Side-chain changes in a minibinder against an AMMECR1 domain-containing protein

The target is an AMMECR1 domain-containing protein from Sulfurimonas, or possibly one domain of it: MLDDVVLSLAKTTLLHHFSKKEDLDKDGLLKQYPQLAQKRASFVTLYKNGNLRGCIGSIIAHRTLYDDIVSNTLMSAFRDSRFSPLQEDELSELSLEVSVLSVPEELEYSSYEELLKMITPHKDGLILEHDHYHGTFLPQVWQQLPKTEDFLEHLSFKAGANPSIYTQNPKILKYRVDAKEARFDEISLL

The starting design is a minibinder of 64 residues: MVREIFLSRAAFLRAEWEAQIRFLFVPPEIEDGVVSVHAVDPETGEQVVLKHELRPDDNPLDFF

Backbone model:
């Protein structure tokens, strides 16, 4: 399961930015927390007094979880265009959330009926790939499209196709999102 | 300054997918009939907001 270290990494990243303290021992942390060395996608979300204050992340894993969290923390705090750059005096009012996506698992199926049974509503995010058609839905989309057939239908349209694409045995991957959230002041330092 | 780029439906969906695999982005939002995705340009480091004005024949459920 997701380790609380992801929150500690985000908090420490913000503190280093403001105080210009020495860098973390990345190699030591990767040995102590092997989870951080895995290539994983993440989102870092900042809340201030219960309201969104910044949120940036990625869906496709392209770097270690360590690097992704550090970068997304800085982007969410200082480069989310919806909000002004975070100020040091806001830190005590924040809650941090780190969301980590599982490595997508390609589904092995031989019929549309079988595909429907392999998808878990309200838990699975999906990636659809076929030729030049590509699309993804995050798990939160289930709130709008709770029936799996509707979810797949709209996913095909998002990919620039239509539901007949599912007769062509397209590549479908599923993933999950796991998250840790805490008040800034309650997060342990690294 | 954040640049805003208005795109047709097809161009928006292609640009959003490219942002997901090449850029950092904010998940899609719909406000006042406009769907938006925020992406960071990897070459310049600048943030770009991709926008599509929903037409009467667009289904908002296709943009999440």
């Amino acid at each position: 399961m997701l380790d609380d270290v992801v929150l500690s990494l985000a908090k420490t990243t913000l503190l280093h930015h403001f105080s210009k303290k020495e860098d973390l021992d990345k190699d030591g942390l990767l040995k102590q927390y092997p989870q951080l060395a895995q290539k994983r996608a993440s989102f870092v979300t900042l809340y201030k007094n219960g309201n969104l204050r910044g949120c940036i992340g990625s869906i496709i894993a392209h770097r270690t979880l360590y690097d992704d969290i550090v970068s997304n923390t800085l982007m969410s705090a200082f480069r989310d265009s919806r909000f002004s750059p975070l100020q040091e005096d806001e830190l005590s009012e924040l809650s941090l959330e780190v969301s980590v996506l599982s490595v997508p698992e390609e589904l092995e199926y031989s019929s549309y009926e079988e595909l429907l049974k392999m998808i878990t509503p309200h838990k699975d995010g999906l990636i659809l790939e076929h030729d030049h058609y590509h699309g993804t839905f995050l798990p939160q989309v289930w709130q709008q499209l709770p029936k799996t057939e509707d979810f797949l239908e709209h996913l095909s349209f998002k990919a620039g196709a239509n539901p007949s694409i599912y007769t062509q045995n397209p590549k479908i991957l599923k993933y999950r999102v796991d998250a840790k959230e805490a008040r800034f002041d309650e997060i342990s330092l690294l | 300054m954040v640049r805003e780029i208005f795109l047709s439906r097809a161009a928006f969906l292609r640009a959003e997918w490219e942002a997901q695999i090449r850029f950092l982005f904010v998940p899609p939002e719909i406000e006042d009939g406009v769907v938006s995705v925020h992406a960071v340009d990897p070459e310049t480091g600048e943030q770009v907001v991709l926008k599509h004005e929903l037409r009467p024949d667009d289904n908002p459920l296709d943009f999440f």

The site spans strands, loops and helices of the target. The binder's first helix lies against the target strands around Ile127 and His134, and the loop after it runs along target residues Ile56 to Ile59. The binder's strands meet target Arg79, Ser81 and Arg82, while its tail reaches the helical surface bearing Val141, His154 and Lys158. All structures and binding effects here are computed, not measured, and may be mistaken.

The first mutant has serine in place of Trp17 and leucine in place of Phe25. Together the changes are predicted to hurt binding. In the starting design, Trp17 extends from the helix onto target Ile127, His134, Gly135 and Thr136, while Phe25, in the loop, rests on target Ile59 and forms a backbone hydrogen bond with Gly57. The mutant cannot be placed reliably on the target. Lost aromatic surface is a plausible cause, although this pair cannot show which ring matters.

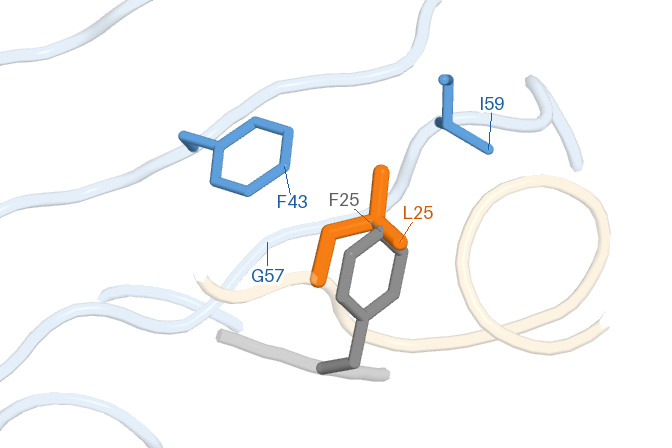
Leucine in place of binder Phe25, with the old side chain gray, the new one orange, and target Phe43, Gly57 and Ile59 blue. In every panel, a dashed line is a polar contact in that particular model; the discussion ignores those that don't recur across predictions.

With the start still the best design so far, the next mutant has only leucine in place of Trp17. Predicted affinity declines, and the binding geometry becomes uncertain. Leucine is also hydrophobic, so that property alone seems insufficient: the target strands around Gly135 probably need the broad, flat face of the indole ring.

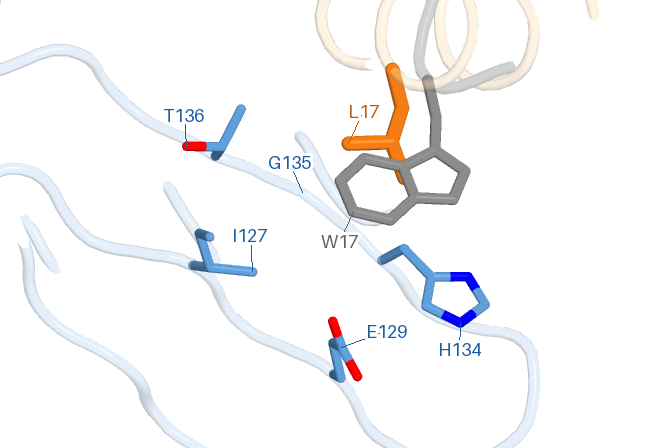
Leucine in place of binder Trp17, overlaid on the earlier pose beside target Ile127, His134, Gly135 and Thr136.

Histidine in place of Arg9, together with leucine in place of Phe25, gives a predicted loss of affinity. Arg9, in the binder's helix, only grazes target Phe157, whereas Phe25 sits well within the interface. That makes the missing ring the likelier cause, but the changes are not separated and there is no dependable model of the new contacts.

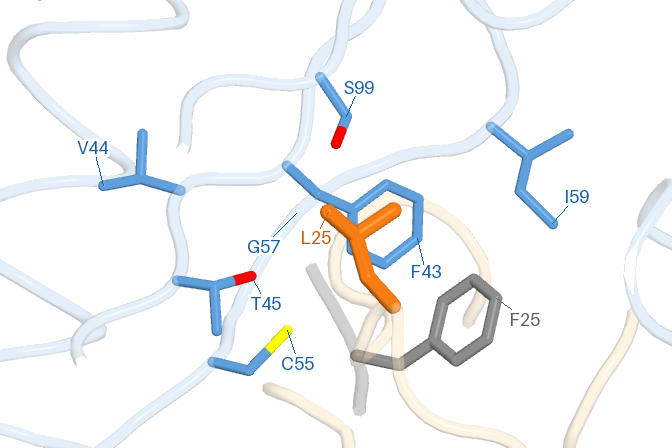
Leucine in place of binder Phe25, overlaid on the earlier pose near target Phe43, Cys55, Gly57 and Ile59.

With leucine in place of Val49, computed affinity stays about where it was. Valine, on a binder strand, just brushes target Ser81, and leucine makes no lasting contact with the target. A conservative swap at the rim appears to matter little, and it is not kept.

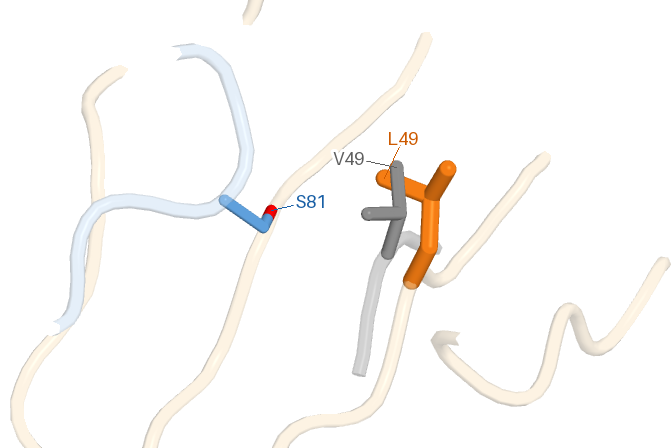
Leucine in place of binder Val49, near target Ser81.

Glutamine in place of Glu16, combined with asparagine in place of Leu61, is a predicted setback. Glu16, on the helix, forms a salt bridge with target Lys158, and Leu61, in the tail, lies against target Leu145 and His154. The mutant has no trustworthy bound structure. Glutamine removes the charge and asparagine offers a polar amide where a hydrocarbon sat, so either could be responsible.

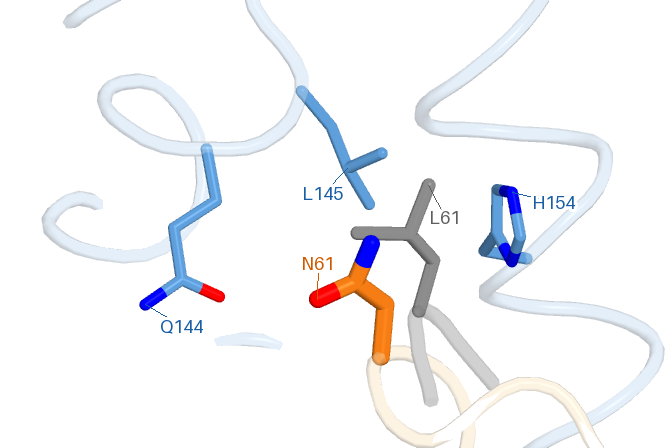
Asparagine in place of binder Leu61, with target Gln144, Leu145 and His154.

Putting lysine in place of Gln20 and glutamine in place of Phe25 is expected to weaken binding. Both original residues, one in the helix and one in the loop, lean on target Ile59. A charged and a polar replacement may cover that hydrophobic side chain poorly, though the modelled complex is too uncertain to confirm it.

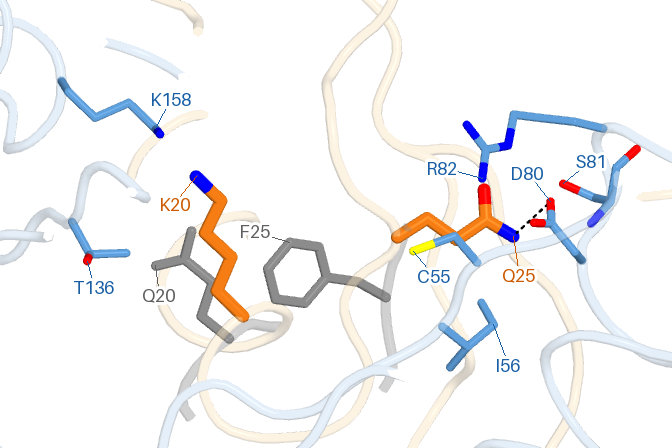
Lysine in place of binder Gln20 and glutamine in place of Phe25, with target residues including Ile56, Arg82, Thr136 and Lys158.

For isoleucine in place of Phe63, the prediction is a decline from the best design so far. This tail phenylalanine makes only glancing contact with target Lys158, and the mutant finds no convincing placement, so the contacts do not explain the result. The ring might help hold the binder's own tail in shape.

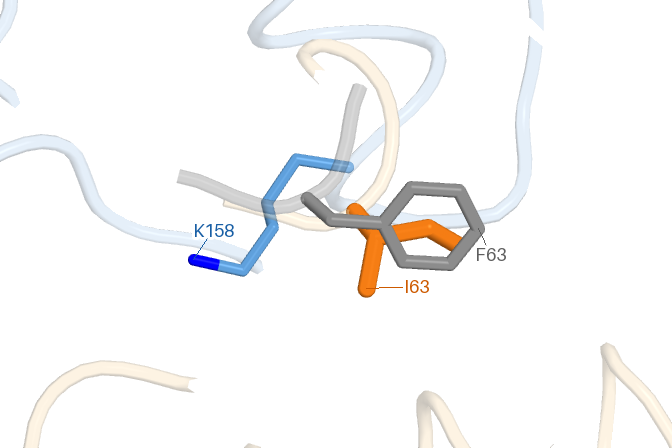
Isoleucine in place of binder Phe63, near target Lys158.

Phenylalanine in place of Leu24 leaves predicted affinity roughly level with the start. In the binder's loop, leucine rests on target Ile56, while the ring rests on Met75 instead. One hydrophobic contact seems to be traded for another of similar worth, and leucine stays.

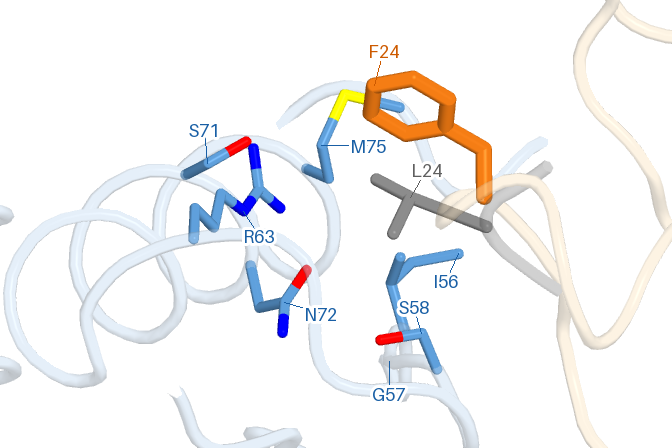
Phenylalanine in place of binder Leu24, with target Ile56, Ser58, Asn72 and Met75.

With phenylalanine in place of Leu24 and methionine in place of Glu46, modelled affinity again holds about steady. This time the ring lies against target Ile56 and Ser58. Glu46, on a strand, has no stable target partner, and methionine only skims target Arg79. Binder His38 and Gln47 gain packing against target Ser81 and Arg79, respectively, which shows that added contacts need not improve a prediction. Neither change is kept.

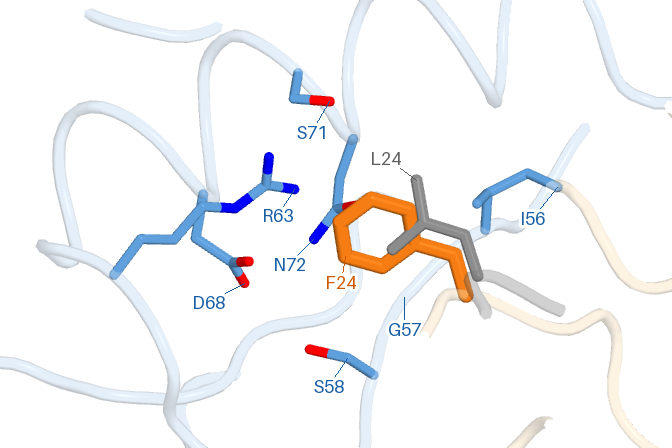
Phenylalanine in place of binder Leu24, with target Ile56, Gly57, Ser58 and Arg63.

Leucine in place of Val2 comes out as a setback for predicted binding. Valine, near the binder's amino terminus, sits against target Ser81, and the leucine mutant cannot be positioned with confidence. The longer side chain may fit this spot less well than a compact one.

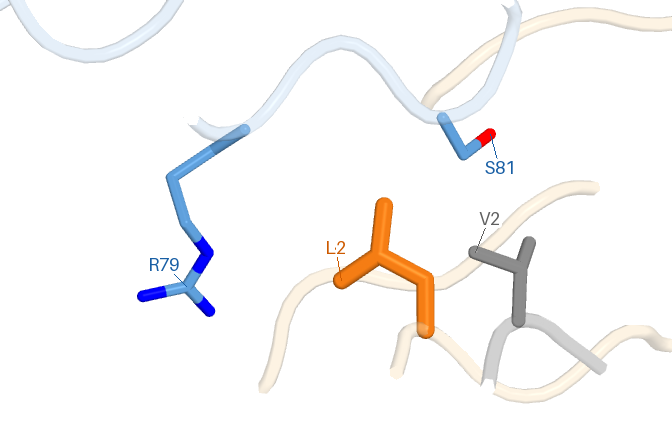
Leucine in place of binder Val2, near target Arg79 and Ser81.

Serine in place of Val26 is predicted to help binding greatly. Valine, in the binder's loop, presses against target Arg82, while serine only lightly touches Cys55, Ile56 and Arg82. New packing appears elsewhere: binder Pro27 meets target Cys55, binder His38 meets Ser81, and binder Val40 meets Arg79. A small polar residue is probably an easier neighbour for the arginine and lets the surrounding surfaces settle together. This mutant becomes the best design so far.

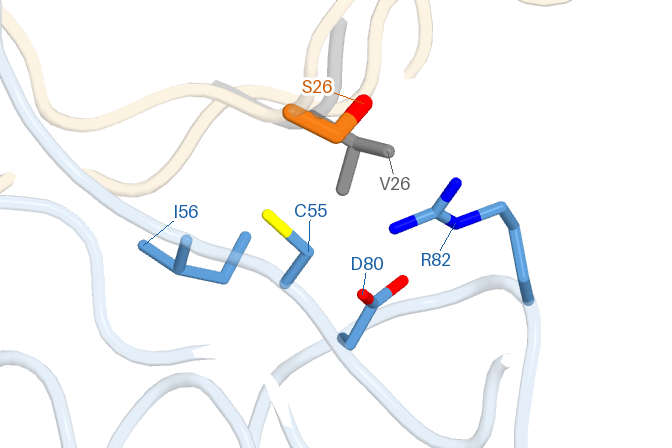
Serine in place of binder Val26, with target Cys55, Ile56, Asp80 and Arg82.

On that Ser26 background, arginine in place of Glu29 and histidine in place of Asp62 bring a steep decline in predicted affinity. Glu29, on a strand, forms a salt bridge with target Arg82, and arginine puts a positive charge beside it instead. In the tail, histidine keeps the aspartate's hydrogen bond to target His154 and its contact with Phe157, and adds packing on His154. Elsewhere, binder His38 shifts from target Arg82 toward Asp80 and Ser81, binder Val40 and Gln47 lose their packing on Arg79, and binder Gln20 gains a hydrogen bond to Thr136. Charge repulsion is the likeliest cause, though it is not tested alone. Both changes are dropped.

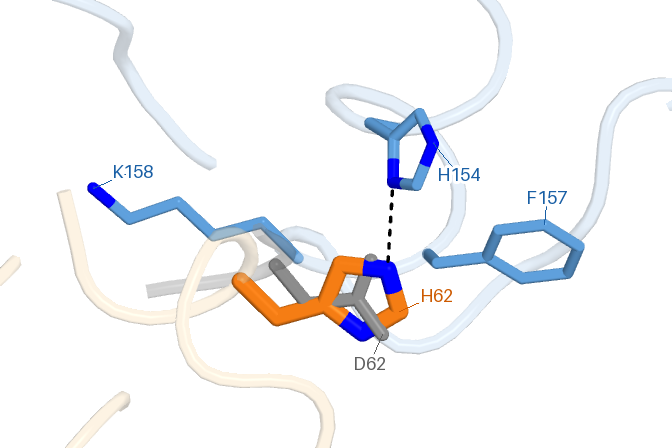
Histidine in place of binder Asp62, with target His154, Phe157 and Lys158.

Leucine in place of Phe64 yields a predicted gain in affinity. At the end of the binder's tail, phenylalanine touches target Val141 and Gln144. Leucine keeps those contacts and the backbone hydrogen bond to target Lys158, and also reaches Phe137 and Leu145. Its branched shape seems to fit this hydrophobic patch better than a rigid ring does. Leu64 joins Ser26 in the best design so far.

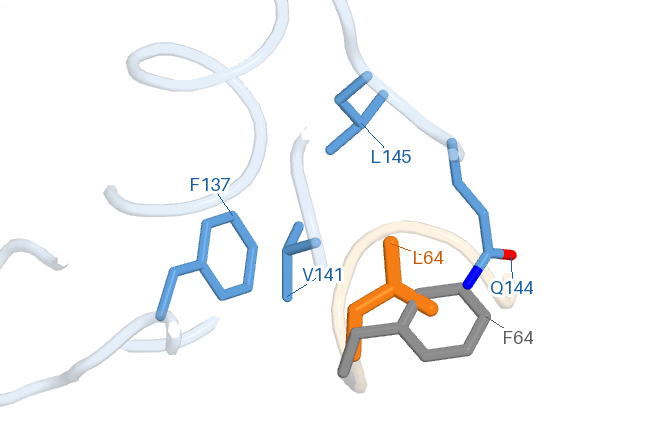
Leucine in place of binder Phe64, with target Phe137, Val141, Gln144 and Leu145.

With lysine in place of Gly45, expected affinity is essentially unchanged. This strand position keeps its backbone hydrogen bond to target Arg79, and the lysine adds contact with Met75, but binder Val40 loses its hold on both of those target residues. Gain and loss appear to cancel, and glycine is retained.

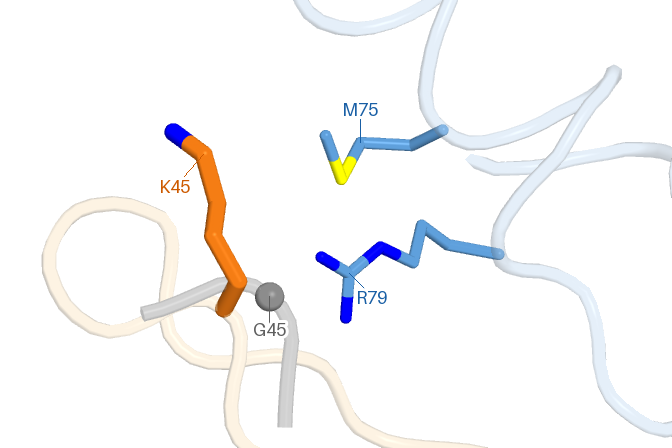
Lysine in place of binder Gly45, with target Met75 and Arg79.

Tyrosine in place of Phe25, together with arginine in place of Gln47, is a predicted improvement. Like phenylalanine in the best design so far, tyrosine lies against target Phe43, Gly57, Ser58 and Ile59 and forms the backbone hydrogen bond with Gly57. On the binder's strand, arginine still rests against target Arg79, but gives up glutamine's hydrogen bond to that residue's backbone and brings like charges close. These contacts do not account for the gain, and neither change can be credited alone. Both are carried forward.

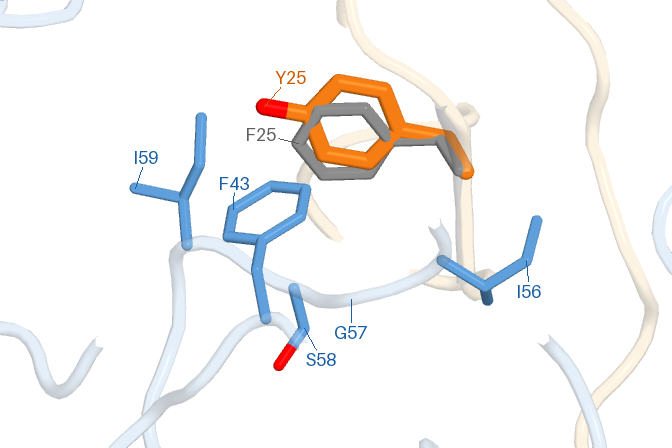
Tyrosine in place of binder Phe25, with target Phe43, Gly57, Ser58 and Ile59.

The best design overall carries Tyr25, Ser26, Arg47 and Leu64. Its interface is modelled with confidence, and it is predicted to bind far better than the start. Its sequence is: MVREIFLSRAAFLRAEWEAQIRFLYSPPEIEDGVVSVHAVDPETGERVVLKHELRPDDNPLDFL

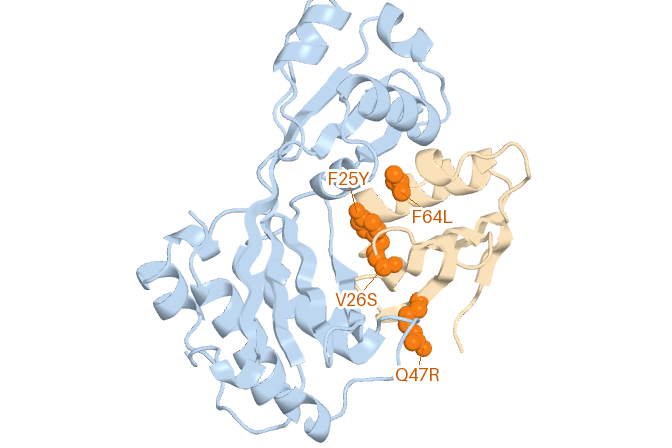
The whole final complex, with the target pale blue, the binder pale orange and the side chains that differ from the start as orange spheres.

Against this target, the predictions favor a binder with tryptophan at position 17, covering the target strands around Gly135, and an aromatic residue at 25, beside target Phe43 and Ile59. They favor a small serine over valine at 26, and leucine over phenylalanine at 64, against target Phe137 and Leu145. Tyr25 and Arg47 are supported as a pair. The best design also keeps Glu16 and Glu29 opposite target Lys158 and Arg82, and Leu61 and Asp62 against target His154, although the evidence for these comes from paired changes.

Binder positions 24, 45, 46 and 49 tolerate the replacements tried without a predicted benefit. The predictions argue against replacing the rings at 17 and 63 with aliphatic side chains or lengthening Val2 and, less directly, against removing the ring at 25, making position 61 polar, or placing a positive charge at 29 next to target Arg82.